# Designing a minibinder against a DUF424 family protein

The target is a DUF424 family protein from Candidatus Sysuiplasma superficiale.

Target sequence: MFAIKIHRMPRETILAVCDSEILGMKFMDGEKRIEVYRSFYGDREIGEDELGQYMSEATIVNIVGHRSVAKAIELGYVDPERVLVIGKTVHAQFAILLK

Starting binder sequence: DYLYFAEGLVKIMTPLMKDLEVVISSIPIRKASTGERFIVDIVYRGGVLRVKLFKVDKKGKEKELKSVSVKLKSPSEFPEKLTELLVEVFEELD

Computed backbone of the complex, before any changes:
Amino acid sequence: MFAIKIHRMPRETILAVCDSEILGMKFMDGEKRIEVYRSFYGDREIGEDELGQYMSEATIVNIVGHRSVAKAIELGYVDPERVLVIGKTVHAQFAILLK
Amino acid sequence: DYLYFAEGLVKIMTPLMKDLEVVISSIPIRKASTGERFIVDIVYRGGVLRVKLFKVDKKGKEKELKSVSVKLKSPSEFPEKLTELLVEVFEELD
Repeated sequence: MFAIKIHRMPRETILAVCDSEILGMKFMDGEKRIEVYRSFYGDREIGEDELGQYMSEATIVNIVGHRSVAKAIELGYVDPERVLVIGKTVHAQFAILLK
Repeated sequence: DYLYFAEGLVKIMTPLMKDLEVVISSIPIRKASTGERFIVDIVYRGGVLRVKLFKVDKKGKEKELKSVSVKLKSPSEFPEKLTELLVEVFEELD
């Protein structure tokens, strides 16, 4: 299961997604830090089969967790060489400029 | 013209911004109309915010297009100043 929140802004649809098991956790690795805030990632829980549709509809995506990042790589959204490792987790993000 | 896009990128940095003395982020961007790929690098350290924009070729090689920086009076200026620097570098996306 994956935790998601959609942040709708003028002209942007932002998808925040993480592995459900890491929701609310904090990760640190030297100067790199990320906190998986429930208020940013935790609106609802979805299955793997739904994630691709949400990513395809978003203009800006923030991803935390090994399973979430692996799915984004499988779908072609994330380059494995551009994944950020932060302690025991991974983080990736991408944006589509519609202009 | 790029204000909404810049504000969206500032929004996704929320998990990195609270009570932080250092912010390091790298965001790949794809221009939908052309398929062109870019990366924006954001570094905040020692009170200095720096934004760099790179173009990425088909082989994955990065070429810097623009680099801008500003010293913040306090961390609270981060969202506004980041938005301003992002808009400035994104003029290179035209």

All structures and outcomes here are computed predictions, untested by experiment.

## Step 1

How does the starting design respond to Phe5Ile/Leu16Ala?

Result: Predicted affinity is lower, so the starting design stays. In the binder's first helix, Phe5 rests against target Ile60, Ala95 and Leu97. Isoleucine keeps only Leu97 of these, though its backbone bonds to target Glu12, and binder Ala16 loses leucine's contact with target Ile34. Reduced hydrophobic packing at either position could explain the decline.

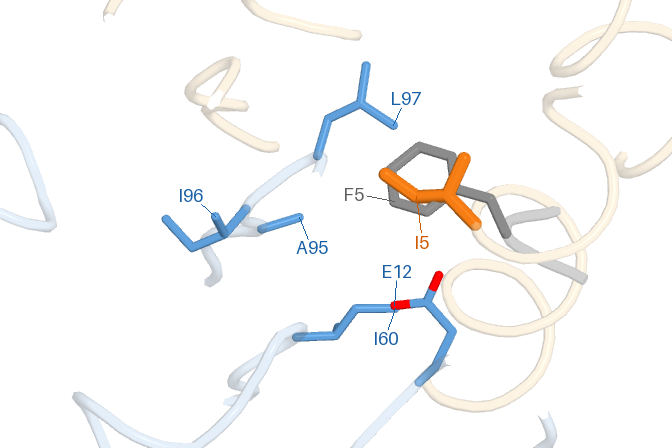
Phe5Ile, with the old side chain gray, the new one orange and target residues, including Ile60, Ala95 and Leu97, blue. Dashes in these pictures mark polar contacts in a single prediction; the discussion ignores those that don't recur across predictions.

## Step 2

What does Asp1Glu/Ile12Val/Lys31Arg do to the starting design?

Result: The predicted effect is neutral, and the changes are dropped. Binder position 1 loses its salt bridge to target Lys99, while binder Arg31 gains a hydrogen bond to that residue's backbone, perhaps in compensation. In the helix, Val12 no longer reaches target Gln93 but still fits against Ile14, Ile60 and Asn62.

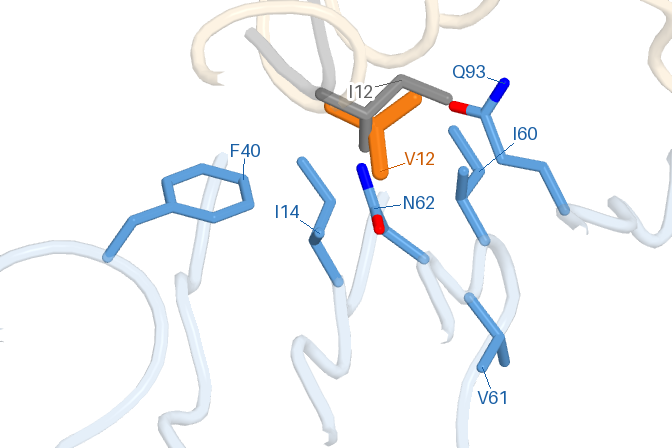
Ile12Val beside target Ile14, Ile60, Asn62 and Gln93.

## Step 3

How does Leu9Lys/Arg37Leu fare?

Result: The pair is predicted to diminish binding greatly and is discarded. The binder can no longer be placed reliably, so its new contacts are unknown. Its helix residue Leu9 originally lies against target Ile60, whereas its Arg37 has no stable partner. A charge on that hydrophobic patch is therefore the likelier cause.

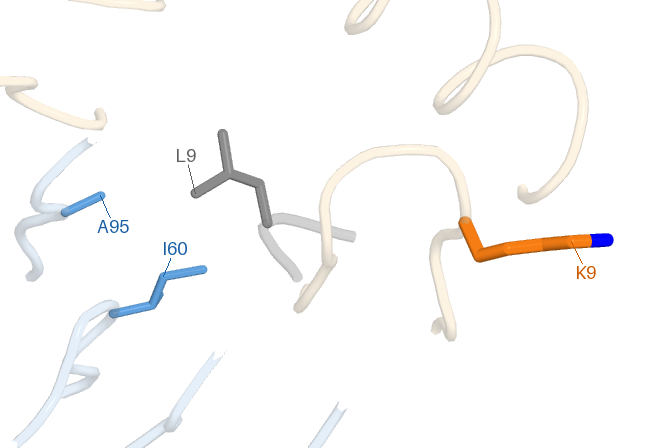
Leu9Lys, overlaid on the earlier design's pose, near target Ile60 and Ala95.

## Step 4

What follows from Ile29Asn/Asp94Lys?

Result: Predicted affinity is far lower, with no dependable binding arrangement, and the starting design stays. Lysine at the binder's C-terminus replaces the salt-bridge partner of target Lys99 with a like charge. Ile29, in the binder's first strand, only grazes target Ala95 and Leu97, but a polar replacement might unsettle that strand. Either change could be responsible.

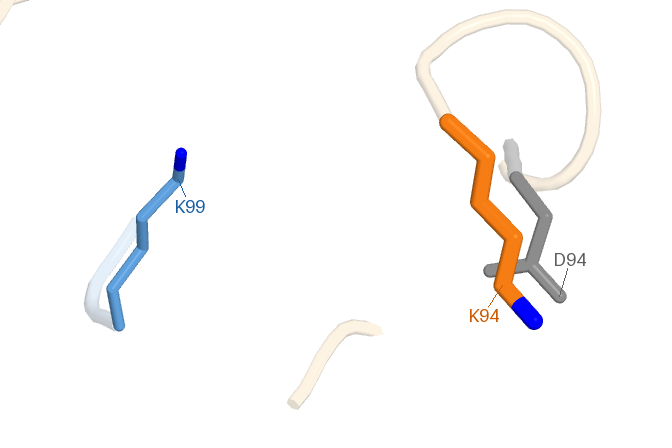
Asp94Lys beside target Lys99.

## Step 5

What is the effect of Leu9Ser/Lys11Ser/Val56Leu?

Result: The predicted effect is strongly negative, and the set is rejected. The binder's placement becomes uncertain. Its Leu9 originally covers target Ile60, and its Lys11 lies along target His7, Met9 and Ile14; small, polar serines probably cannot replace that packing. Binder Val56 has no consistent target contact to lose.

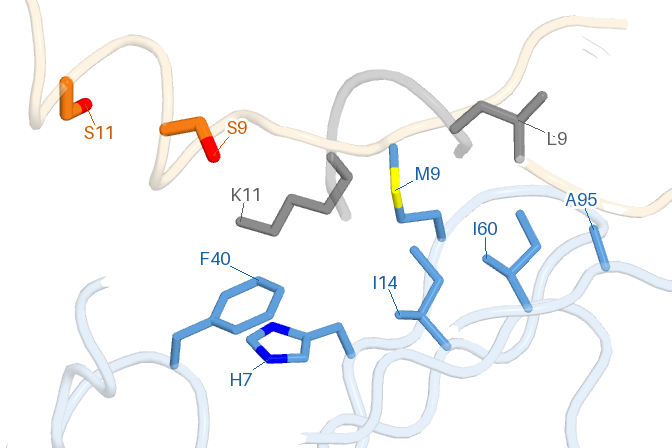
Leu9Ser/Lys11Ser, overlaid on the earlier design's pose, near target His7, Met9, Ile14 and Ile60.

## Step 6

How does Thr14Glu/Pro28Glu compare with the start?

Result: The pair is predicted to boost binding and gives the best design so far. In the binder's first strand, Pro28 pairs with the backbone of target Ala95. Glutamate, which has the backbone NH that proline lacks, extends the pairing to target Gln93. It also lies against target Val78, Asp79, Arg82 and Phe94 and hydrogen-bonds to the Asp79 backbone. Binder position 14 touches target Phe40 either way, so Glu28 probably contributes more.

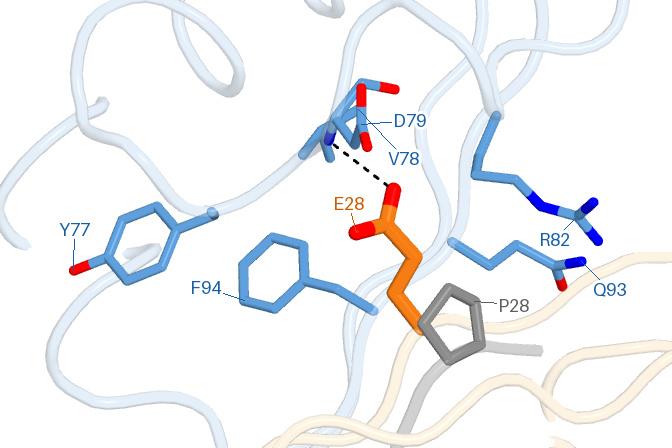
Pro28Glu among target Val78, Asp79, Arg82, Gln93 and Phe94.

## Step 7

With Glu14 and Glu28 carried forward, what does Asp1Tyr/Phe5Leu/Lys11Glu do?

Result: Predicted affinity is much lower, and none of the changes is kept. Binder Tyr1 gives up the salt bridge to target Lys99. In the helix, Leu5 holds target Ile60 but loses Ala95 and Leu97, and binder Glu11 loses target His7. Every change removes something, so the cause cannot be assigned to one.

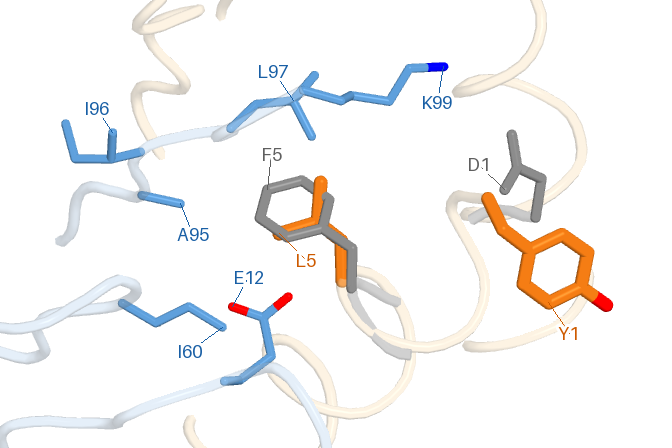
Asp1Tyr/Phe5Leu near target Ile60, Ala95, Leu97 and Lys99.

## Step 8

How does the best design so far respond to Glu28Lys/Glu62Leu?

Result: These changes are predicted to diminish binding sharply and are dropped. Binder Lys28 preserves the strand pairing but loses glutamate's contacts with target Val78, Asp79, Arg82 and Phe94. Leu62, in the binder's fourth strand, cannot form a salt bridge to target Arg82. Removing acids and adding a positive charge near this arginine is plausibly unfavorable.

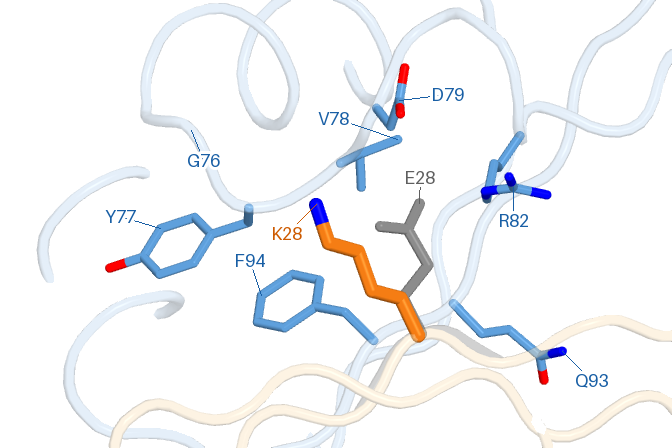
Glu28Lys near target Val78, Asp79, Arg82 and Phe94.

## Step 9

What happens with Ile24Val/Glu28Gln?

Result: Predicted affinity is about the same, so the best design so far stands. Binder Gln28 reproduces glutamate's packing and hydrogen bonds and also bonds to the backbone of target Arg82. This suggests that shape and polarity matter more here than negative charge. Binder Val24 stays on target Lys32 and also meets Glu31.

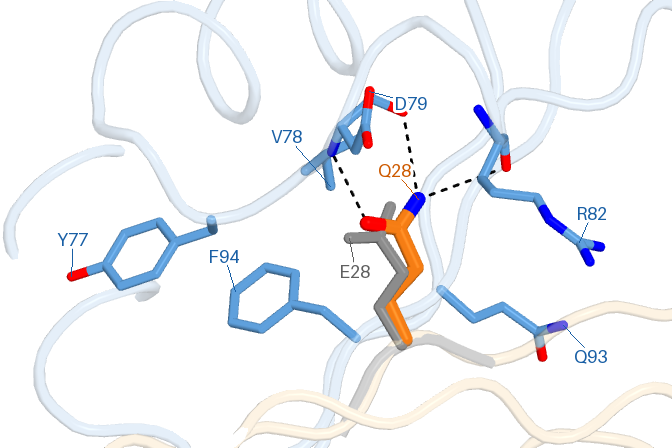
Glu28Gln beside target Asp79, Arg82, Gln93 and Phe94.

## Step 10

What comes of Ser25Arg/Ser26Thr/Asp41Pro?

Result: The predicted effect is negligible, and these strand changes are set aside. Binder Arg25 trades a hydrogen bond to target Gln93 for one to the Arg33 backbone, plus packing against Leu84 and His91. Binder positions 26 and 41 both lose polar links to target Arg82. The gains and losses may cancel.

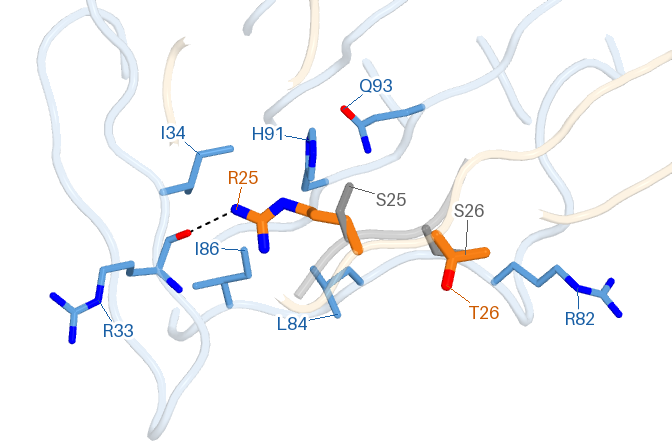
Ser25Arg/Ser26Thr among target Arg33, Arg82, Leu84, His91 and Gln93.

## Step 11

How does Ile12Ala/Val22Thr/Ser25Ala fare?

Result: Predicted affinity is higher, making this the best design so far. Binder Ala12 sheds much of isoleucine's packing but keeps target Ile14 and its backbone bond to Asn62. In the binder's loop, Thr22 adds a hydrogen bond to the backbone of target Glu31, while binder Ala25 loses one to target Gln93. Binder Pro15 gains a backbone bond with target Glu35, so a smaller residue 12 may let the helix settle differently, although no change is tested alone.

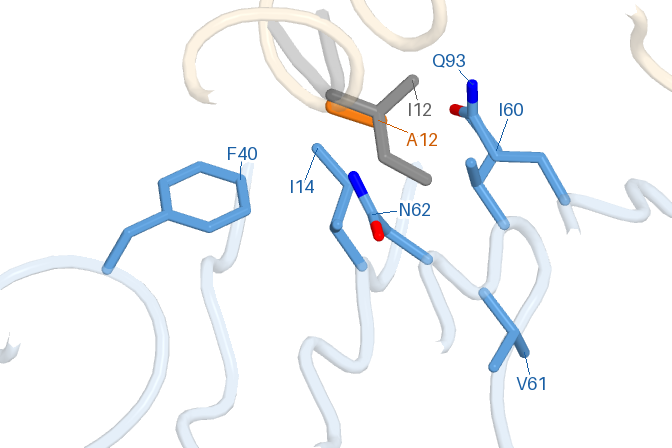
Ile12Ala beside target Ile14, Ile60, Val61 and Asn62.

## Step 12

With those three changes carried forward, what does Glu7Lys/Thr22Asn/Glu62Asp do?

Result: Predicted binding is essentially unchanged, and the set is not adopted. Binder Asn22 still touches target Glu31 without threonine's hydrogen bond, suggesting that this bond is dispensable. Binder Asp62 preserves the salt bridge to target Arg82, and helix position 7 only brushes target Met9 with either charge.

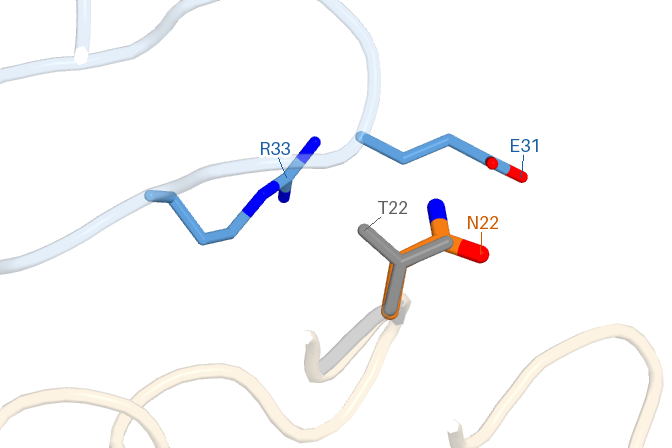
Thr22Asn near target Glu31 and Arg33.

## Step 13

What is the effect of Ala12Ser/Leu16Phe/Glu28Asn?

Result: The predicted effect is neutral, so nothing is carried forward. Binder Ser12 exchanges packing on target Ile14 for a hydrogen bond to Gln93, and binder Phe16 covers target Ile34 and His91 as leucine does. The binder's shorter Asn28 loses target Val78, Asp79 and Arg82 but keeps Phe94 and the strand pairing. Its added bond to the target Gln93 backbone may compensate.

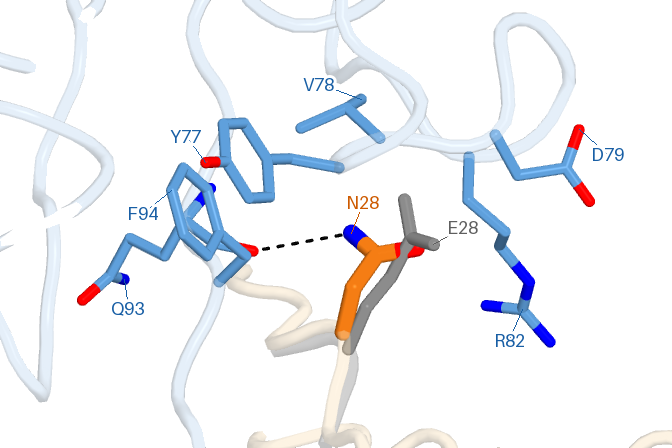
Glu28Asn near target Asp79, Arg82, Gln93 and Phe94.

## Step 14

How does Glu14Thr/Tyr44Leu compare with the best design so far?

Result: Predicted affinity holds level, and the pair is not kept. Restoring threonine at binder position 14 removes a hydrogen bond to target Tyr37 but retains contact with Phe40. Binder position 44 has no lasting target contact in either form. This supports Glu28 as the main contributor in step 6.

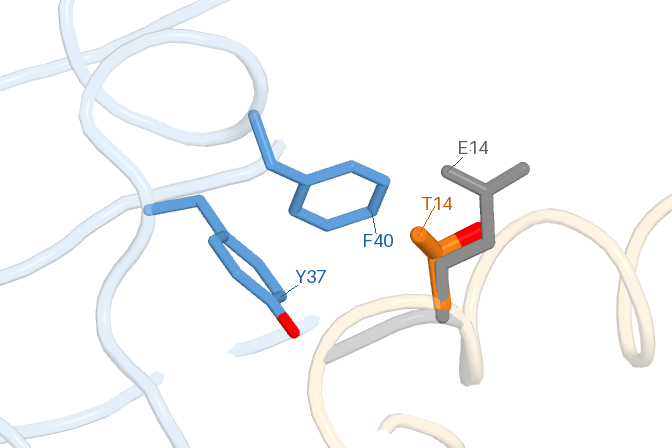
Glu14Thr beside target Tyr37 and Phe40.

## Step 15

What follows from Asp1Met/Glu14Thr/Glu28Ser?

Result: The predicted effect is negative, and the changes are dropped. Binder Ser28 keeps the strand pairing and target Phe94 but loses Val78, Asp79 and Arg82, without asparagine's extra hydrogen bond. Binder position 1 hardly engages the target here, and Glu14Thr appears tolerated in step 14, so serine is the likeliest cause.

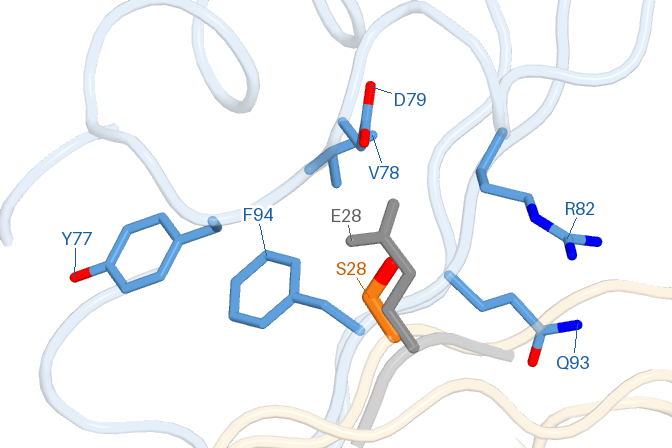
Glu28Ser among target Val78, Asp79, Arg82 and Phe94.

## Step 16

What happens with Ser26Lys/Arg30Glu/Arg45Tyr?

Result: Little change in binding is predicted, and the best design so far remains. Binder Glu30 loses a hydrogen bond to target Gly76 but keeps the backbone pairing with Ala95 and Leu97, which seems to be this position's main role. Binder Lys26 and Tyr45 lose polar bonds to target Arg82 and Glu31, respectively, yet rest against those same residues.

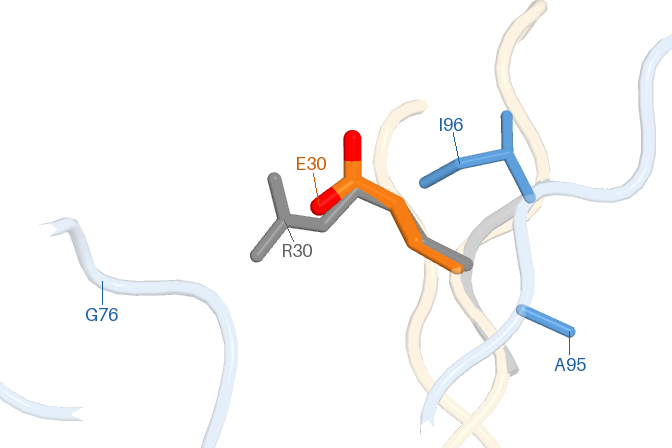
Arg30Glu near target Gly76, Ala95 and Ile96.

## Step 17

How does Lys18Asp/Ser26Thr/Tyr44Leu fare?

Result: Predicted affinity is similar, and the set is left out. In the binder's loop, Asp18 gains a salt bridge to target Lys26 and a hydrogen bond to Tyr37, but repulsion from nearby target Glu35 may offset them. Binder Thr26 maintains the bond to target Arg82, and binder Leu44 finds no stable partner.

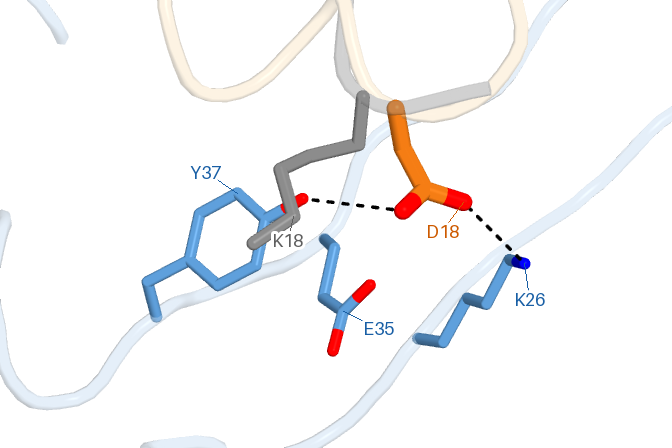
Lys18Asp among target Lys26, Glu35 and Tyr37.

## Step 18

What does Lys11Ile/Ala12Lys do?

Result: The pair is predicted to diminish binding greatly and is rejected. Binder Ile11 retains target Met9 and Ile14, while binder Lys12 leaves Ile14 for target Ile60, Asn62 and Gln93. Further along, binder Pro15, Leu16 and Glu21 lose their links to target Glu35, His91 and Arg33, respectively. A long, charged residue 12 may displace the helix, though losing Lys11 could also matter.

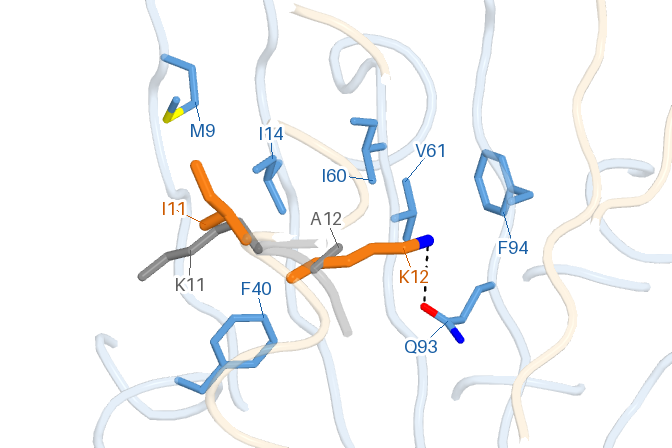
Lys11Ile/Ala12Lys near target Met9, Ile14, Ile60 and Gln93.

## Step 19

What comes of Leu16Phe/Asp41Glu?

Result: The predicted effect is neutral, and neither change is kept. Binder Phe16 again matches leucine's contacts with target Ile34 and His91. Binder Glu41 loses the salt bridge to target Arg82, perhaps at little cost because other binder residues still engage that arginine.

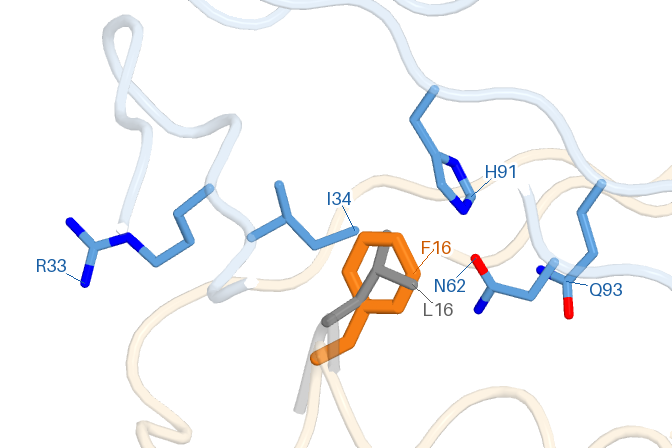
Leu16Phe beside target Ile34 and His91.

## The overall best design

The best design comes from step 11 and carries Ile12Ala/Thr14Glu/Val22Thr/Ser25Ala/Pro28Glu. Its predicted affinity is far higher than that of the start, and its interface is modelled with confidence.

Final binder sequence: DYLYFAEGLVKAMEPLMKDLETVIASIEIRKASTGERFIVDIVYRGGVLRVKLFKVDKKGKEKELKSVSVKLKSPSEFPEKLTELLVEVFEELD

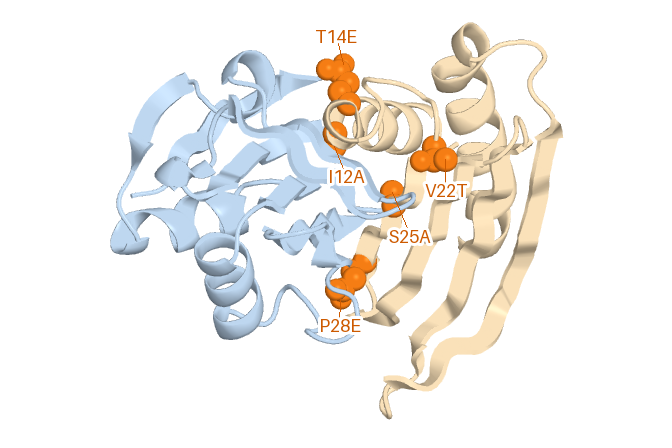
The final complex, with the target pale blue, the binder pale orange and side chains that differ from the start as orange spheres.

## What this target wants from a binder

The predictions favor a binder whose backbone at positions 28, 30 and 32 pairs with target Gln93, Ala95 and Leu97. Because changes come in groups, the side-chain preferences are inferences. Binder position 28 suits glutamate or glutamine, which reach target Asp79 and Arg82. Asparagine is tolerated, whereas designs with proline, serine or lysine fare worse. Either acid at binder position 62 maintains a salt bridge to target Arg82.

Along the binder's helix, the predictions favor Phe5 against target Ala95 and Leu97, Leu9 against target Ile60, and leucine or phenylalanine at 16 against target Ile34 and His91. Binder position 12 suits an uncharged residue, with small alanine or serine in the strongest predicted designs. Binder Lys11 is worth keeping, since every set that replaces it fares far worse. Binder Pro15 nestles among target Ile34, Tyr37, Phe40 and Tyr41, but is never varied.

The predictions disfavor polar residues at binder position 9, smaller side chains at 5 and 16, lysine at 12 or 28, and the combination Ile29Asn/Asp94Lys. Reshuffling polar contacts at binder positions 18, 26, 41 and 45 makes little predicted difference.